# Fitting a nanobody to a probable phosphoglycerate mutase

Helices and neighboring loops form the surface this nanobody covers, a patch that mixes greasy side chains with polar and charged ones. The target is a probable phosphoglycerate mutase from Hyphomicrobiales. Every structure and outcome here is a computational prediction, and none comes from an assay.

Target sequence: MSWQASPLARTRDTMILARAELGLPAEGVVFDERLKEFTFGRWEGKTWPEVCAEDPVGAKERDRDKWGFRPPGGESYADLALRLQPWLEAQQRPAVVASHGGVARALMHLIGGLVVERAPNADIWQGRVLVFAAGRFDWI

Starting nanobody: QVQLVESGGGLVQAGGSLRLSCAASGSISRILERGWYRQAPGKQRELVAAITFLGRTNYADSVKGRFTLSRDNAKNTVYLQMNSLKPEDTAVYYCNVLTSNRYWGQGTQVTVSS

Numbering runs sequentially along each chain, without an antibody scheme. Each design is compared with the parent sequence, meaning the best so far.

## Design 1: Arg30Asn

The binder's Arg30, in CDR1, lies against the target's helical Gln85 and Pro86 and forms a salt bridge with Glu89. Arg30Asn is predicted to make the nanobody bind worse, with no reliable placement on the target. Short, neutral asparagine may be unable to replace those contacts. Arg30 stays.

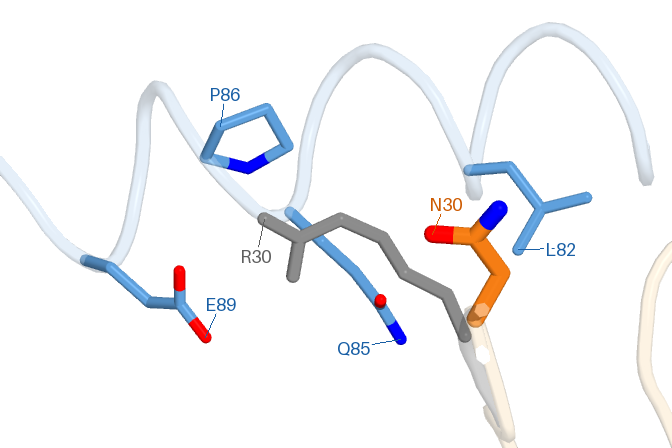
Arg30Asn laid onto the parent's pose near the target's Gln85, Pro86 and Glu89, with the old side chain gray, the new one orange and target residues blue. Only one of the repeated predictions is pictured each time, with dashes for its possible hydrogen bonds; some don't hold up in repeat predictions, and the text doesn't count them.

## Design 2: Phe53Tyr

In CDR2, the binder's Phe53 rests on the target's Gln85, Leu88, Glu89 and Leu110. Due to Phe53Tyr, the modelled interaction is reinforced, and this becomes the parent sequence.

Tyrosine gives up Leu88 but hydrogen-bonds to Glu89. A ring tipped with a hydroxyl plausibly suits this partly greasy, partly acidic spot. The binder's Arg30, Arg56 and Asn58 also gain hydrogen bonds, to the target's Gln85 and the backbones of Gly112 and Gly113, respectively.

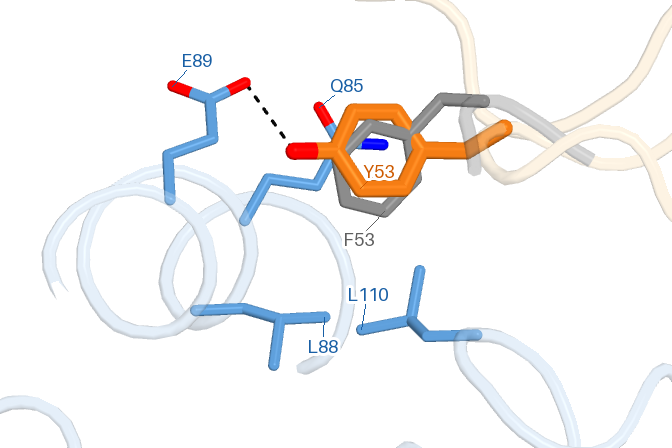
Phe53Tyr among the target's Gln85, Leu88, Glu89 and Leu110.

## Design 3: Arg30Gly

The binder's Arg30 now has that hydrogen bond to Gln85 alongside its Pro86 contact and Glu89 salt bridge. Arg30Gly is predicted to strongly disfavor complex formation, and no convincing complex emerges. Glycine offers the helix no side chain and may loosen CDR1. The parent sequence stands.

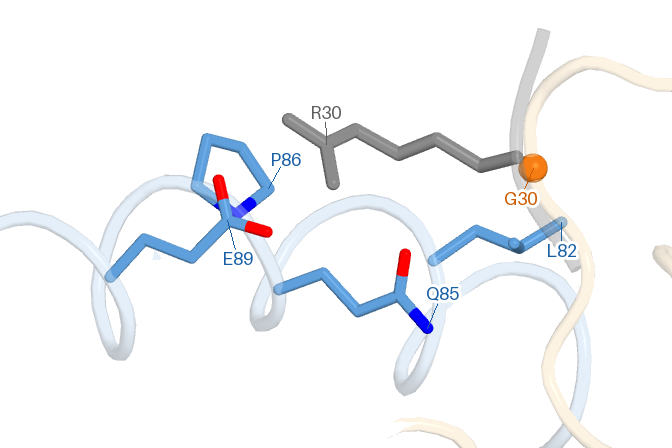
Arg30Gly beside the target's Gln85, Pro86 and Glu89.

## Design 4: Arg30Ser + Tyr53Glu + Ser100Asp

The binder's Arg30 and Tyr53 both engage the target's Gln85 and Glu89, while Ser100, in CDR3, hydrogen-bonds to the target's Arg70. In simulations, this variant binds far less favorably than the parent sequence and is dropped.

Its placement is uncertain. Swapping a positive charge near Glu89 for a negative one could cause repulsion, but no single change can be blamed.

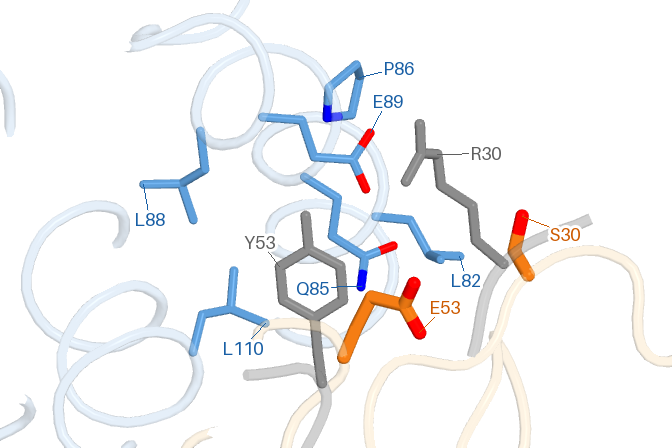
Tyr53Glu and Arg30Ser near the target's Gln85, Glu89 and Leu110.

## Design 5: Tyr53Arg

The binder's Tyr53 touches the target's Gln85 and Leu110 and hydrogen-bonds to Glu89. With Tyr53Arg in place, the binder is predicted to fall far short of the parent sequence, with no dependable pose. Arginine could in principle pair with Glu89, but its flexible chain is probably a poor substitute for a flat ring. Tyr53 remains.

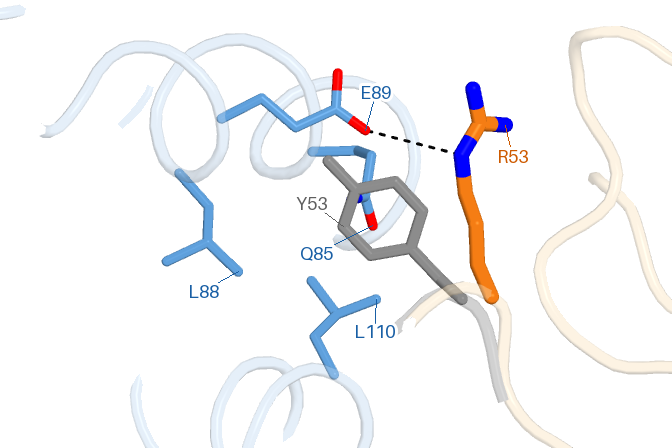
Tyr53Arg with the target's Gln85, Glu89 and Leu110.

## Design 6: Leu54Tyr

Next along CDR2, the binder's Leu54 meets the target's Ile111. As far as predicted binding goes, Leu54Tyr is very detrimental. No trustworthy pose shows why, though the ring may be too bulky for this hydrophobic contact. Leucine is kept.

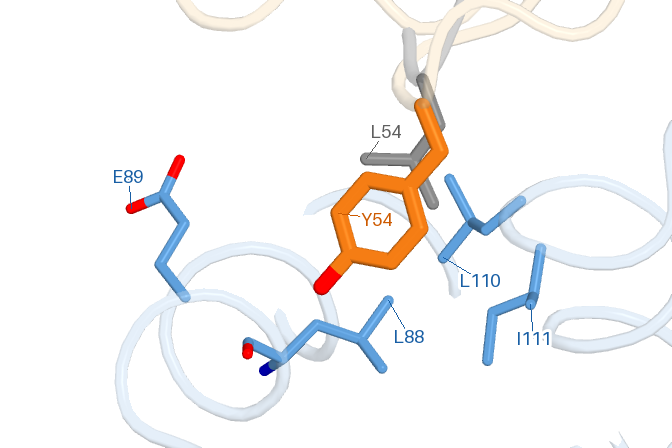
Leu54Tyr near the target's Leu110 and Ile111.

## Design 7: Glu33Ser + Tyr53Phe + Ser100Ala

The binder's Glu33, in CDR1, only grazes the target's His109 and Val116. Tyr53 hydrogen-bonds to Glu89, and Ser100 to Arg70. These changes are predicted to make the nanobody bind worse, so none is kept.

Ser33 gains a hydrogen bond to His109, Phe53 recovers Leu88, and Ala100 brushes Ala78 and Leu82. The bonds to Glu89 and Arg70 disappear, however, as does Arg30's bond to Gln85. Those losses may outweigh the gains, though the changes cannot be judged separately here.

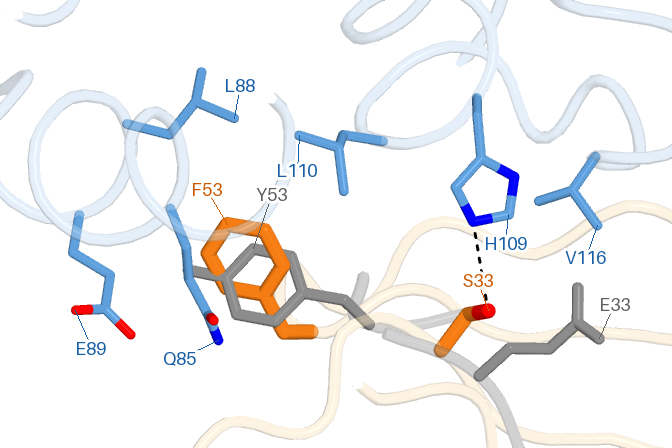
Tyr53Phe and Glu33Ser near the target's Glu89, His109, Leu110 and Val116.

## Design 8: Tyr53Leu

The binder's Tyr53 spans the target's Gln85, Glu89 and Leu110. Due to Tyr53Leu, the computed interaction is severely undermined, leaving no credible pose. Only phenylalanine and tyrosine have given a defined complex here, suggesting that ring shape matters beyond greasiness. Tyrosine stays.

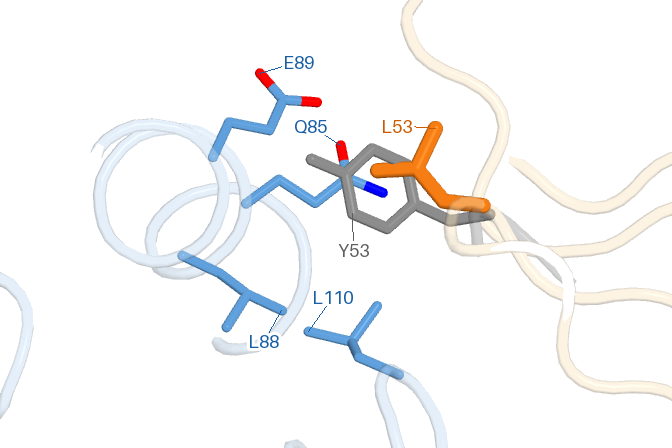
Tyr53Leu facing the target's Gln85, Leu88, Glu89 and Leu110.

## Design 9: Ser100Thr

The binder's Ser100 hydrogen-bonds to Arg70 in a target loop. Ser100Thr likely disfavors complex formation in the model, and is set aside.

Threonine touches the target's Leu82 instead of Arg70, while the binder's Leu54 picks up Leu88. The extra methyl group may steer position 100 toward the helix at the cost of a more useful polar contact.

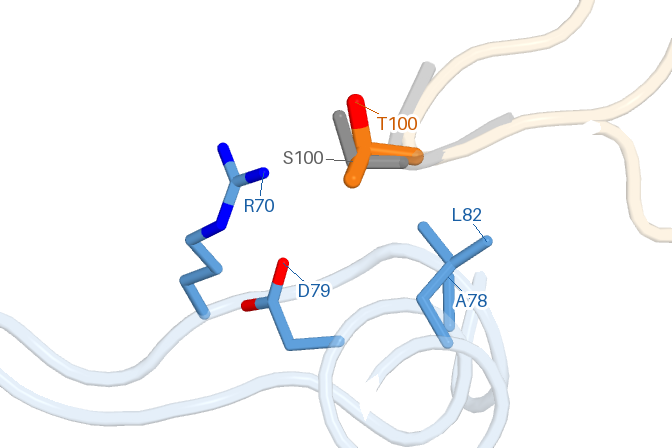
Ser100Thr with the target's Arg70 and Leu82.

## Design 10: Arg30Thr + Glu33Gln + Arg56Ile

The binder's Arg30 engages the target's Gln85, Pro86 and Glu89, and Glu33 skims His109 and Val116. Arg56, in CDR2, touches Gly113 and hydrogen-bonds to the backbones of Gly112 and Gly135. In simulations, this variant binds far more favorably than the parent sequence and replaces it.

Thr30 settles against Leu82, and Ile56 against Gly113 and Gly135. Gln33 contacts Val115 and Val116, hydrogen-bonding to the Val116 backbone and to Glu117. The binder's Leu32 gains a backbone hydrogen bond to His109, while Ile31 loses its own to Gln85. In the framework, Tyr37 and Leu47 gain packing with Glu117 and Val115.

Neutral glutamine can donate hydrogen bonds where glutamate would face another acid, Glu117. Isoleucine removes a positive charge that began near the target's Arg136. Either could help, but no change is tested alone. The Arg30 salt bridge is evidently dispensable in this combination.

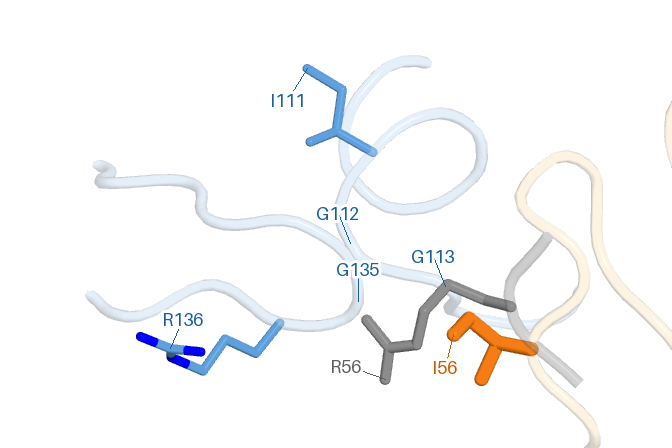
Arg56Ile beside the target's Gly112, Gly113, Gly135 and Arg136.

## Design 11: Asn58Ile + Thr99Trp + Ser100Asn

The binder's Asn58, in CDR2, hydrogen-bonds to the target's Gly113 backbone and touches Val115. In CDR3, Thr99 lightly brushes Ala78 and Leu82, and Ser100 bonds to Arg70 through its backbone. With these changes in place, the binder is predicted to underperform the parent sequence by a wide margin.

There is no reliable pose. Losing the Asn58 amide or crowding in a tryptophan could each contribute. All three changes are discarded.

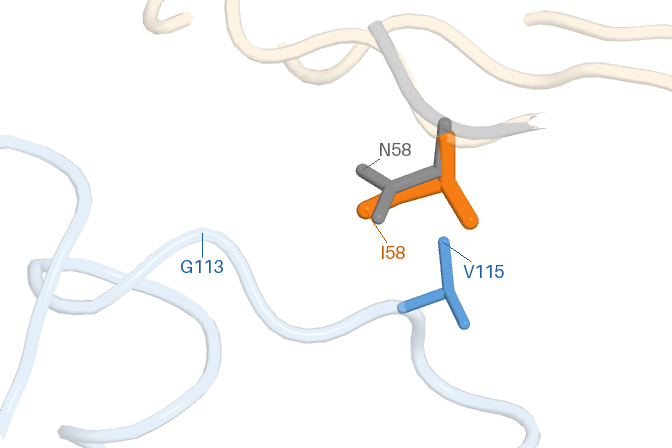
Asn58Ile laid onto the parent's pose by the target's Gly113 and Val115.

## Design 12: Leu32Asn

The binder's Leu32, in CDR1, nestles against the target's Ala78, Ala81 and Leu82, and its backbone hydrogen-bonds to His109. For predicted binding, Leu32Asn is highly detrimental, and the complex is no longer well defined. A polar amide probably fits this greasy helix face poorly. Leu32 is retained.

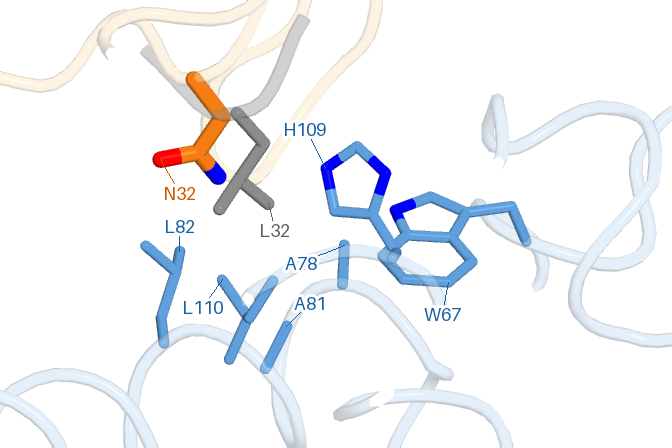
Leu32Asn laid onto the parent's pose near the target's Ala78, Ala81, Leu82 and His109.

## Design 13: Asn58Leu

The binder's Asn58 sits between the target's Gly113 backbone and Val115. Asn58Leu is predicted to make the nanobody bind much worse, with no convincing placement. Leucine is similar in size but has no side-chain hydrogen bonding, so this spot beside exposed backbone seems to prefer a polar group. Asparagine stays.

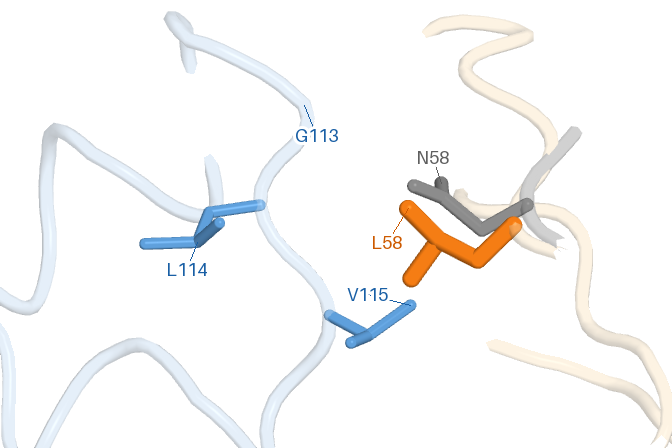
Asn58Leu laid onto the parent's pose along the target's Gly113, Leu114 and Val115.

## Design 14: Leu98Ile

In CDR3, the binder's Leu98 contacts the target's Trp67 and Val116. Due to Leu98Ile, the predicted interaction is reinforced, giving a new parent sequence.

Isoleucine keeps only Val116, but the binder's Leu32 now reaches Trp67, and Asn101 hydrogen-bonds to the target's Arg70. The benefit may be indirect, with branching nearer the backbone letting neighboring residues settle better.

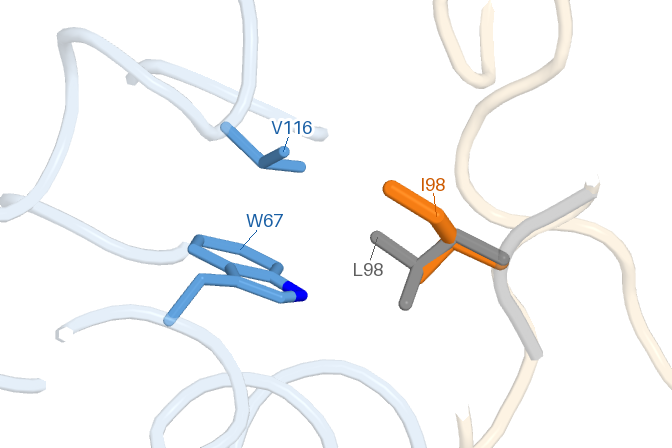
Leu98Ile beside the target's Trp67 and Val116.

## Design 15: Leu54Ile

The binder's Leu54 now rests against the target's Ile111 and Ala134. Leu54Ile likely leaves complex formation about unaffected in the model, so the parent sequence stays.

Isoleucine keeps Ile111 and trades Ala134 for Gly113, suggesting that either medium-sized aliphatic side chain fits. Asn58 loses its hydrogen bond to Gly113 at no evident net cost, so that bond alone may not explain design 13.

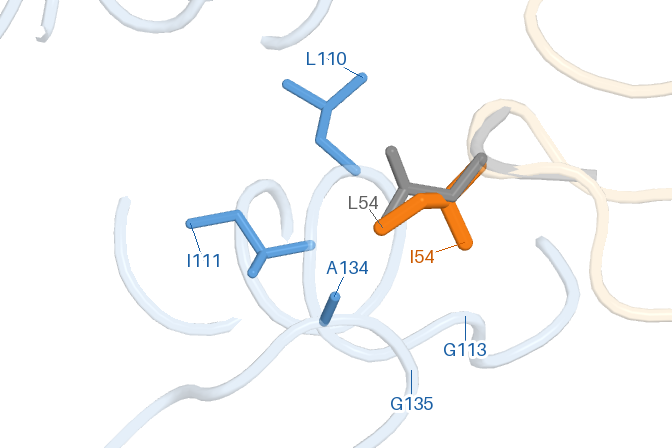
Leu54Ile among the target's Ile111, Gly113 and Ala134.

## Design 16: Leu32Val

The binder's Leu32 touches the target's Trp67, Ala78, Ala81 and Leu82, with its backbone bonded to His109. In simulations, the Leu32Val variant binds far less favorably than the parent sequence and is not kept.

Valine retains Trp67, Leu82 and the backbone bond, and leans on His109, but loses both alanines. The Asn101 bond to Arg70 also goes. Together with Leu32Asn, this suggests that the site needs leucine's reach as well as its hydrophobicity.

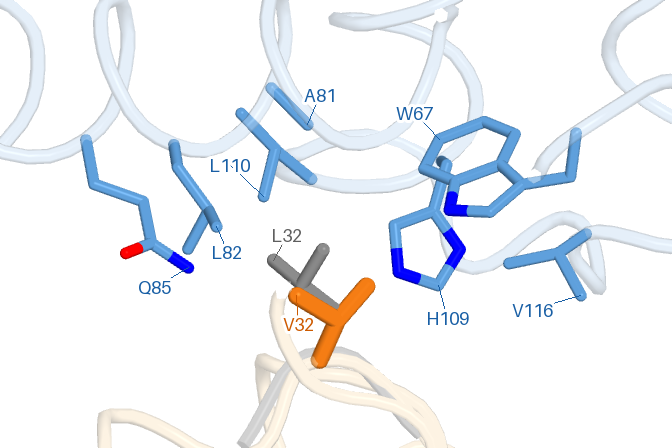
Leu32Val with the target's Trp67, Ala81, Leu82 and His109.

## What this target wants

The best overall is design 14, carrying Arg30Thr + Glu33Gln + Phe53Tyr + Arg56Ile + Leu98Ile. Its interface is confidently modelled, and it is predicted to bind far better than the start.

Final sequence: QVQLVESGGGLVQAGGSLRLSCAASGSISTILQRGWYRQAPGKQRELVAAITYLGITNYADSVKGRFTLSRDNAKNTVYLQMNSLKPEDTAVYYCNVITSNRYWGQGTQVTVSS

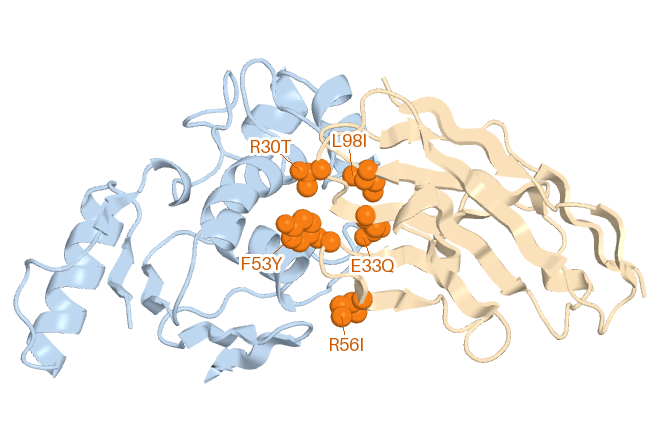
The final complex, with the target pale blue, the binder pale orange and side chains that differ from the start as orange spheres.

On the helical side, the predictions favor leucine at binder position 32 for the greasy patch around the target's Leu82. They favor an aromatic ring at 53, preferably tyrosine reaching Glu89, and leucine or isoleucine at 54 against Ile111.

Along the target's loops, they favor polar asparagine at 58 and isoleucine at 98 against Val116. Small Ser100 and its neighbor Asn101 meet Arg70, while the untested Arg102 forms salt bridges with Asp65 and Glu117. Neutral Thr30, Gln33 and Ile56 are favored as a set, their separate contributions unknown.

The predictions argue against a shorter or polar side chain at 32, losing the ring at 53, tyrosine at 54, leucine at 58, threonine at 100, and asparagine or glycine as a lone change at 30.